# Substitutions in a nanobody against excinuclease ABC subunit C

A lone tryptophan marked this site, in a loop just ahead of a largely hydrophobic strand. The target was excinuclease ABC subunit C from Flavobacteriales, possibly a single domain of it.

Target sequence: MCYCYILYSKSLNKYYIGHSCENLQERLRRHLSAHNGFTSKVKDWIIVYTEKFCSKAQAYKREREIKAWKSKLKIQKLISEKNRIEHPDL

Starting nanobody: QVQLQESGGGLVQAGGSLRLSCAASGRTFHIINMGWFRQAPGTEREFVAAIFGILGLPYYADSVKGRFTISIDKAKNTVYLQMNSLKPEDTAVYYCAAFAVDLGQSPQFYWGQGTQVTVSS

Backbone model:
């Protein structure tokens, strides 16, 4: 099982888009604890979006699609529409 | 508008446990993430644990993994932080946070007032 995911940092006001086929909780923990890389700059990253895929290739393709938008507004719309349609408050 | 009310802080000896609670009220259906940050004197507020609501997915900072457990009671719009095996370095003000995204708007963070956790050696 693979995911395309989006993290947000309020202190940087930036999104990070990634993919993973491993346990997502452990992947996020490593992002928050990493010594190098983009997400290691601050400790306030939170997950704001996930999308499930059958393969790594599909998850990576989705990551590239979202990155290619180069648009915070489109990312915000994606996040809000997915949450509105799929549920959830708490 | 989301309001957060924390409770459960206090003084405890090293090795002890505490359970924090945070109840959310107001426009809670836009919340996509709830969790806890903490701040010790002279430091920046740092991430502790959160739940991503779509998957009910808990995730933790490295410093608390295996010792703290975050959980949610959706019926009460309440998130809990069970803190076990507490250490003096866990001493901080713990803030509940909610992350909400409304259609077409920038992300909004909401913060509680904070609850003091003090772990004595």
């Amino acid at each position: 099982m693979c995911y395309c995911y989006i993290l947000y940092s309020k202190s940087l006001n930036k999104y990070y888009i990634g993919h993973s086929c491993e346990n997502l909780q452990e992947r996020l923990r490593r992002h928050l604890s990493a010594h190098n890389g983009f997400t290691s700059k601050v400790k306030d990253w939170i997950i704001v979006y996930t999308e499930k895929f059958c393969s790594k290739a599909q998850a990576y393709k989705r990551e590239r699609e979202i990155k290619a938008w180069k648009s915070k507004l489109k990312i915000q719309k994606l996040i809000s529409e997915k949450n509105r349609i799929e549920h959830p408050d708490l | 508008q989301v309001q957060l009310q924390e409770s459960g802080g206090g003084l405890v000896q090293a090795g002890g446990s505490l359970r924090l609670s945070c109840a959310a009220s107001g426009r809670t259906f836009h919340i996509i993430n709830m969790g806890w940050f903490r701040q010790a004197p002279g430091t920046e507020r740092e991430f502790v644990a959160a739940i991503f609501g779509i998957l009910g997915l808990p995730y933790y900072a490295d410093s608390v993994k295996g010792r703290f457990t975050i959980s949610i009671d959706k019926a009460k719009n309440t998130v809990y932080l069970q803190m076990n095996s507490l250490k003096p370095e866990d001493t901080a003000v713990y803030y509940c946070a909610a992350f909400a995204v409304d259609l077409g708007q920038s992300p909004q963070f909401y913060w509680g007032q904070g609850t003091q956790v003090t772990v004595s050696s």

All structures and binding effects described here were computed, not measured. Numbering is sequential along each chain, with no antibody scheme. A script chose the substitutions, and each mutant was built on the running best and compared with it.

## Mutant 1: I54E/V101R

I54 in CDR2 and V101 in CDR3 had no assignable contacts, because the starting nanobody could not be placed reliably. The mutant outperformed it in silico and became the running best. E54 formed a salt bridge with target K82 and a hydrogen bond with T50, while R101 lay against target S80 and R84. Charge pairing may have helped settle the pose, though neither substitution was tested alone.

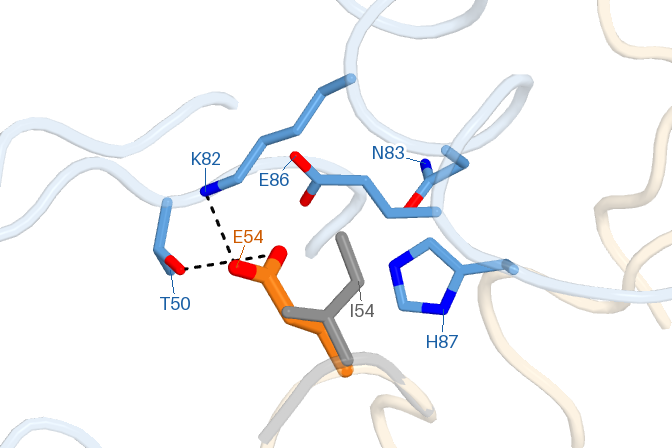
I54E near target T50 and K82, with the old side chain gray, the new one orange and target residues blue. The close-ups each come from a single predicted structure, whose polar contacts are dashed; the text goes by what most predictions agree on, which may be fewer bonds.

## Mutant 2: L55W

L55 in CDR2 grazed target Y3, L24 and T50. Tryptophan was inferior by the score. No dependable pose emerged, perhaps because the indole was too bulky for this edge of the interface.

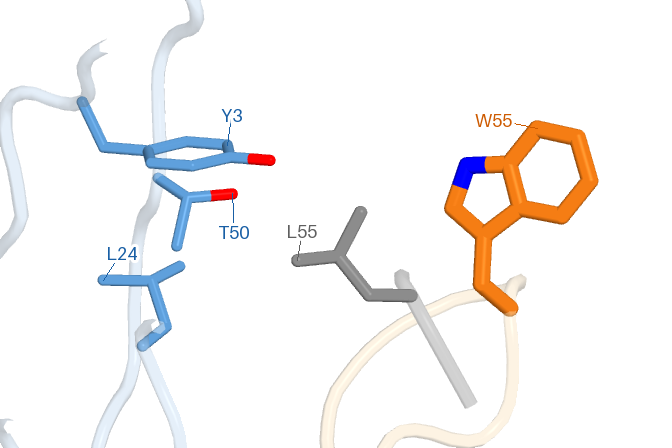
L55W beside target Y3, L24 and T50.

## Mutant 3: Y59A/F109L

Y59 in CDR2 rested on target L28, L32 and I47 and hydrogen-bonded to the I47 backbone. F109 in CDR3 covered target Y8, K10 and I46. The pair was predicted to weaken binding greatly. Placement became uncertain, plausibly because both aromatic rings were gone.

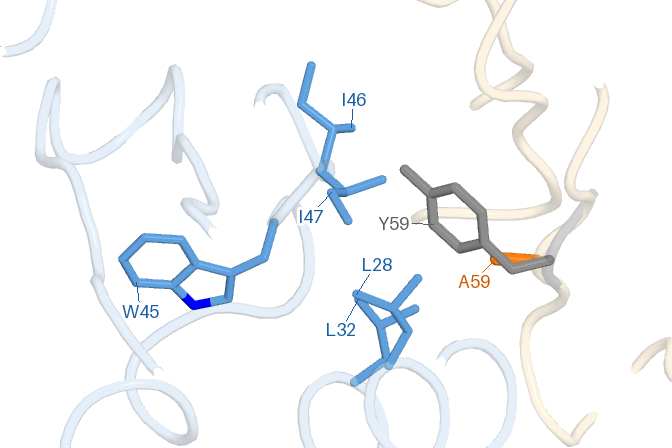
Y59A overlaid on the earlier pose, with target L28, L32 and I47.

## Mutant 4: F29Y/F52D/L103W/S106A

F52 in CDR2 lay along the target strand from I47 to T50, and F29 in CDR1 brushed target D89 and L90. In CDR3, S106 skimmed target Q76 and S80, while L103 had no consistent partner. This mutant underperformed badly in silico and had no reliable pose. Burying a carboxylate against the strand was a likely cost, though the other substitutions could have contributed.

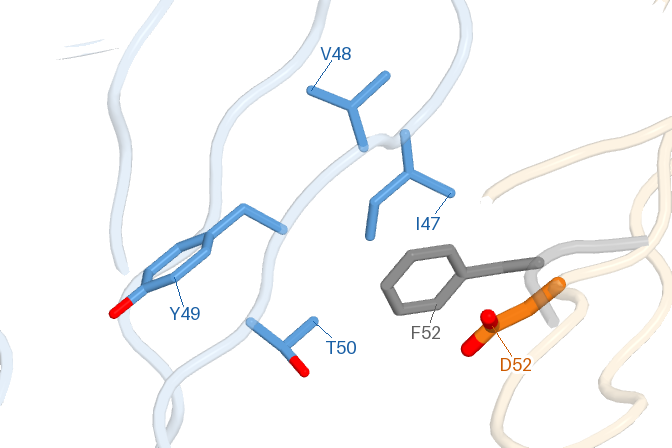
F52D overlaid on the earlier pose, along target I47 to T50.

## Mutant 5: T28P/Y59N/F99L/L103F

T28 in CDR1 just reached target D89, and Y59 held target L28, L32 and I47. In CDR3, F99 met target Y8, I46 and V48, while L103 lacked a stable contact. By the score, the combination was far inferior. It could not be placed with confidence, and the loss of rings at 59 and 99 was a plausible cause.

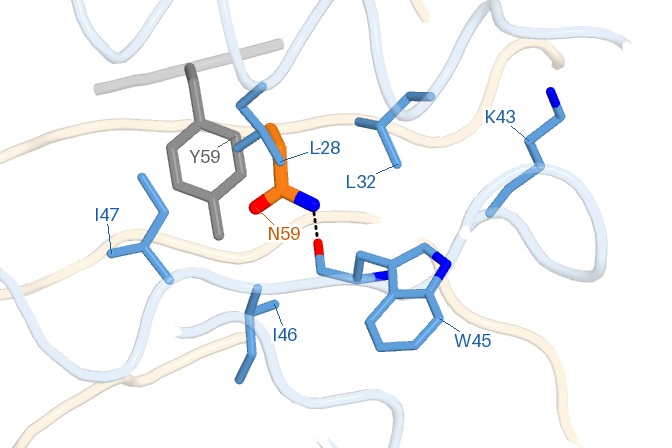
Y59N with target L28, L32 and I47.

## Mutant 6: L57R

L57 in CDR2 leaned on target helix residues L24 and Q25. Predicted binding weakened sharply with arginine. The pose became unreliable, suggesting that a charged group fitted poorly beside the target leucine.

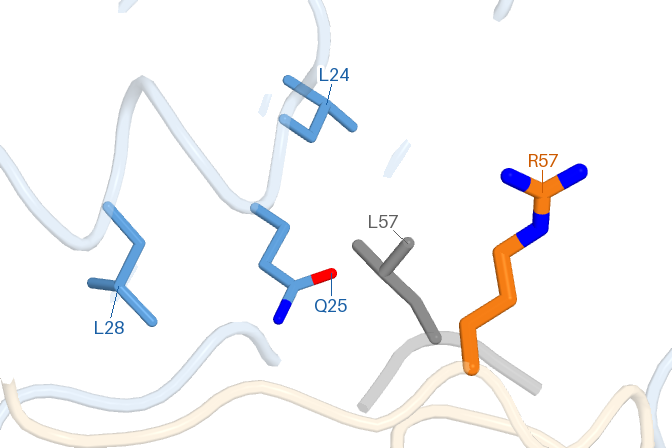
L57R beside target L24, Q25 and L28.

## Mutant 7: H30K

H30 in CDR1 sat against target N83. Lysine was far superior by the score and was carried forward. K30 kept that contact, and binder P107 gained packing against target I79. These modest changes did not explain so large a gain.

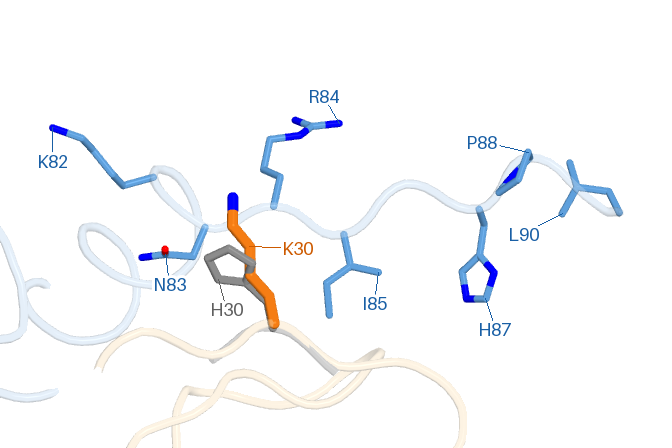
H30K near target N83, R84 and I85.

## Mutant 8: Y59F/P107V

Y59 combined its packing with a hydrogen bond to the target I47 backbone, and P107 in CDR3 touched target I79 and S80. In silico, the mutant underperformed by a wide margin, leaving no trustworthy pose. Phenylalanine lacks the hydroxyl needed for that bond, but replacing proline could also have altered CDR3.

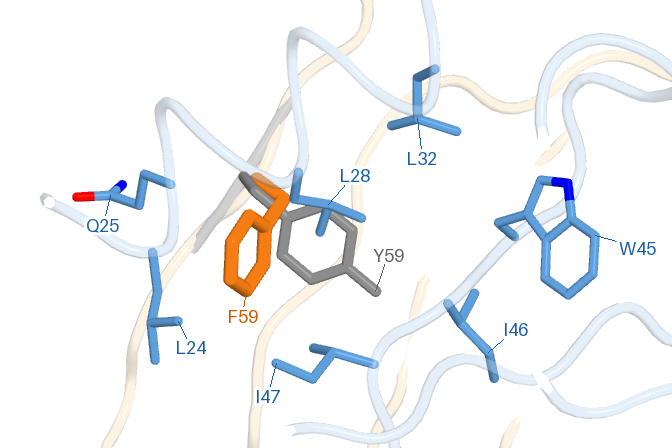
Y59F overlaid on the earlier pose, with target L28, L32 and I47.

## Mutant 9: I32F

I32 in CDR1 contacted both target V48 on the strand and N83 on a helix. Phenylalanine was predicted to weaken binding severely. No clear pose remained, possibly because the ring could not fit between them.

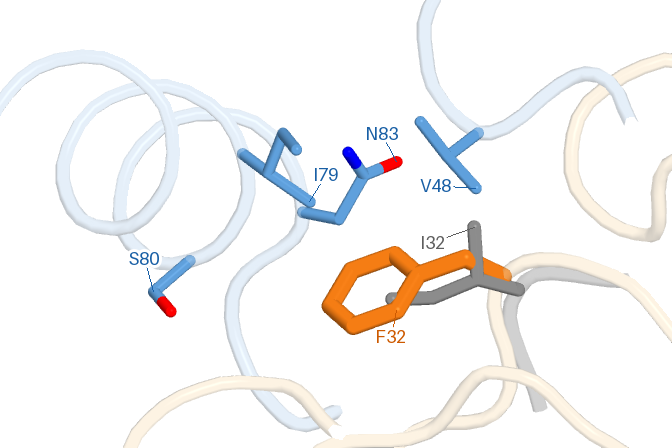
I32F with target V48, I79 and N83.

## Mutant 10: R101P

R101 rested against target S80. Proline proved far inferior by the score. Its contacts could not be assigned, but it may have bent CDR3 unfavorably as well as removing the long side chain.

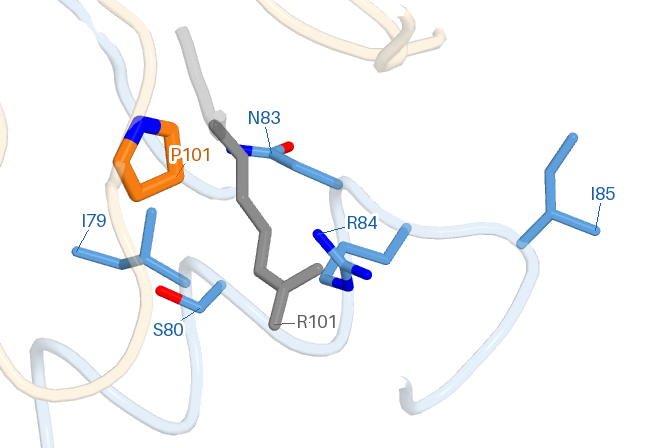
R101P near target S80, N83 and R84.

## Mutant 11: R101E/L103R

R101 touched target S80, and L103 now lay on target I85 and H87. The pair underperformed in silico. E101 still met S80 and binder E54 picked up packing against target K82, but R103 found no steady partner. Lost leucine packing or the charge reversal at 101 could have been responsible.

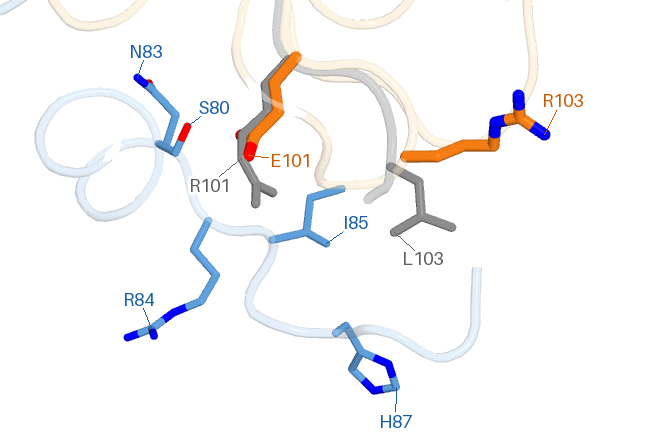
R101E/L103R with target S80, I85 and H87.

## Mutant 12: F52L/D102E

F52 spanned target I47 to T50, while D102 in CDR3 grazed target I85. Modelled binding became much weaker. L52 reached only target I47 and T50, and binder E54 lost its hydrogen bond to T50, although Y59 gained contact with target Q25. Reduced coverage of the strand probably contributed.

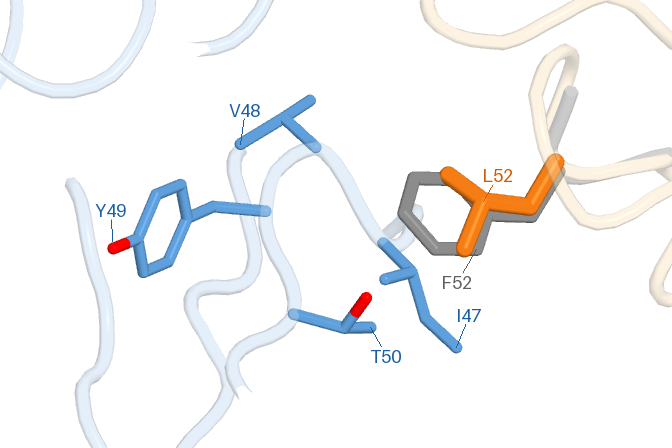
F52L along target I47 to T50.

## Mutant 13: F52A

Here F52, with the same strand contacts, was changed alone. Alanine was inferior by the score and retained only target I47. Binder T28, N33 and L55 gained contacts with target I85, I47 and T50 respectively, while framework F47 lost a backbone hydrogen bond to target K43. The rearrangement apparently could not make up for the missing ring.

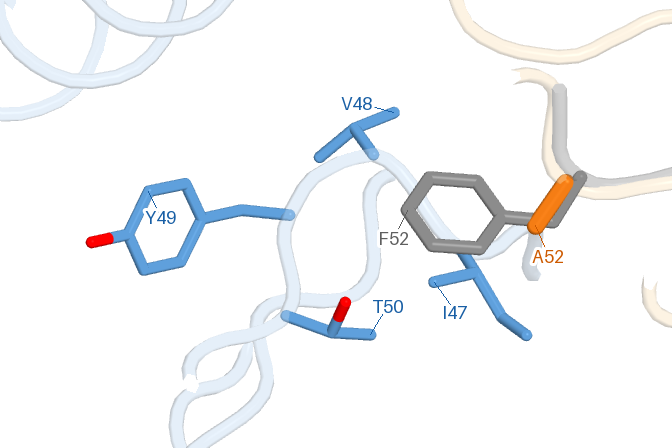
F52A along target I47 to T50.

## Mutant 14: N33D/Q105M

N33 in CDR1 touched target I46 and hydrogen-bonded to the I47 backbone, while Q105 in CDR3 brushed target S80. The mutant underperformed heavily in silico and lacked a credible pose. Aspartate cannot donate a hydrogen bond as asparagine does, which may have mattered, though its effect was not isolated.

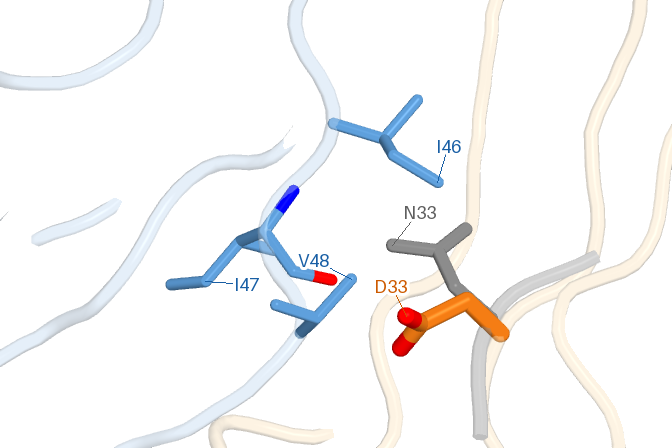
N33D overlaid on the earlier pose, with target I46, I47 and V48.

## Mutant 15: F52Y

F52 met target I47 to T50 through packing alone. Tyrosine was predicted to strengthen binding and joined the running best. Y52 preserved that packing and added hydrogen bonds to the backbone and side chain of target T50. The hydroxyl seemingly satisfied polar groups at the edge of the ring's footprint.

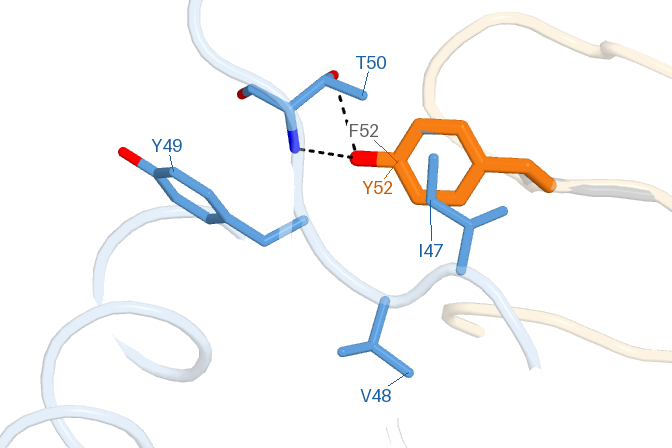
F52Y along target I47 to T50.

## Mutant 16: T28S/Y52M/L103P/S106K

Y52 covered the strand and bonded to target T50. L103 lay on target I85, which T28 grazed, and S106 skimmed target Q76 and S80. The result was far inferior by the score. M52 lost target V48, neither it nor E54 hydrogen-bonded to T50, and S28 and P103 had no lasting contacts. K106 stayed peripheral. Losing tyrosine was probably part of the cost.

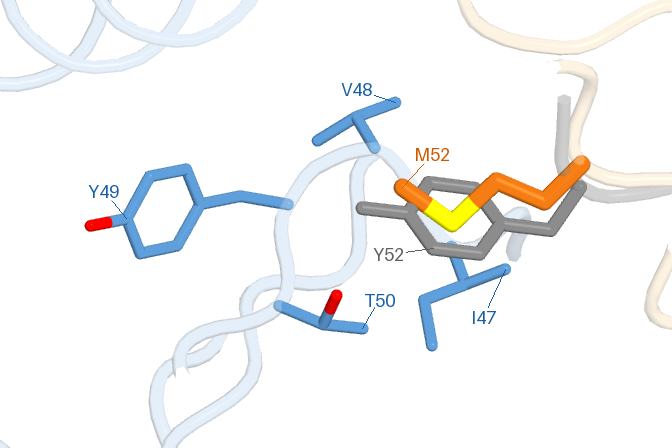
Y52M along target I47 to T50.

## Mutant 17: T28G/L103R/Q105G/P107L

L103 and, faintly, T28 touched target I85, while Q105 brushed target S80 and P107 sat on target I79. This mutant outperformed the running best in silico and replaced it.

R103 formed a salt bridge with target D89, the G105 backbone hydrogen-bonded to target S80, and L107 spread across target Q76, I79 and S80. G28 only grazed target I85 and P88. Binder R101 also gained a hydrogen bond to target S80 and packing against N83 and R84. A more flexible CDR3 may have settled closer to the helix, but no single substitution could be credited. R103 had found no partner in mutant 11, so its salt bridge appeared to depend on context.

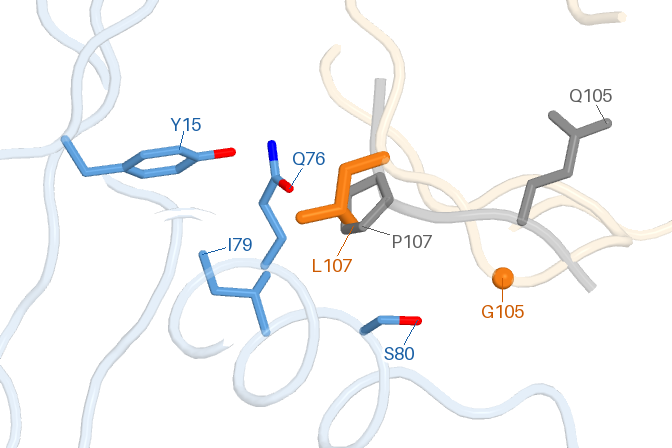
P107L/Q105G with target Q76, I79 and S80.

## Mutant 18: L57M

L57 still leaned on target L24 and Q25. Methionine was about level by the score and was not adopted. It kept the same contacts, suggesting that this spot accepted another nonpolar side chain of similar size.

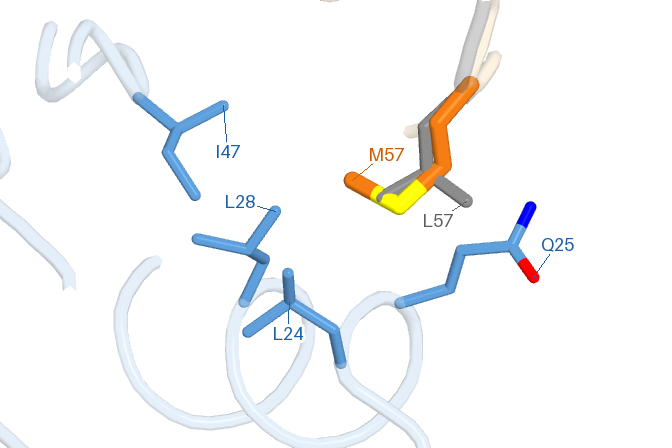
L57M beside target L24, Q25 and L28.

## The final design and what the target wanted

The overall best was mutant 17, carrying T28G/H30K/F52Y/I54E/V101R/L103R/Q105G/P107L. It was far superior to the start by the score, with a confidently predicted interface.

Final sequence: QVQLQESGGGLVQAGGSLRLSCAASGRGFKIINMGWFRQAPGTEREFVAAIYGELGLPYYADSVKGRFTISIDKAKNTVYLQMNSLKPEDTAVYYCAAFARDRGGSLQFYWGQGTQVTVSS

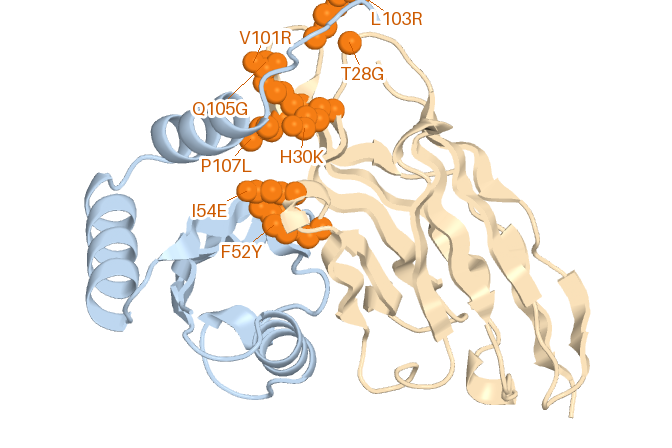
The whole final complex, with the target pale blue, the binder pale orange and side chains that differ from the start as orange spheres.

The predictions favored aromatic cover on and around the target's I46 to T50 strand, supplied by binder Y52, Y59, F99 and F109 with framework F37 and F47. Hydrogen bonds from N33, Y52 and Y59 to the strand's backbone accompanied that packing. The cleanest evidence came at position 52, where tyrosine outperformed phenylalanine in silico and alanine underperformed it. Nearby, the predictions preferred isoleucine to phenylalanine at 32 and accepted leucine or methionine at 57.

Around this core, they favored lysine at 30 and designs with complementary charges: binder E54 with target K82, and binder R103 with target D89. Framework D62 also paired with target R29 but was never varied. R101, G105 and L107 together engaged the target helix around S80.

The predictions disfavored bulky rings at binder positions 32 and 55, arginine at 57 and proline at 101. Mutants that altered N33, Y59, F99 or F109 also underperformed greatly in silico, although each carried more than one substitution.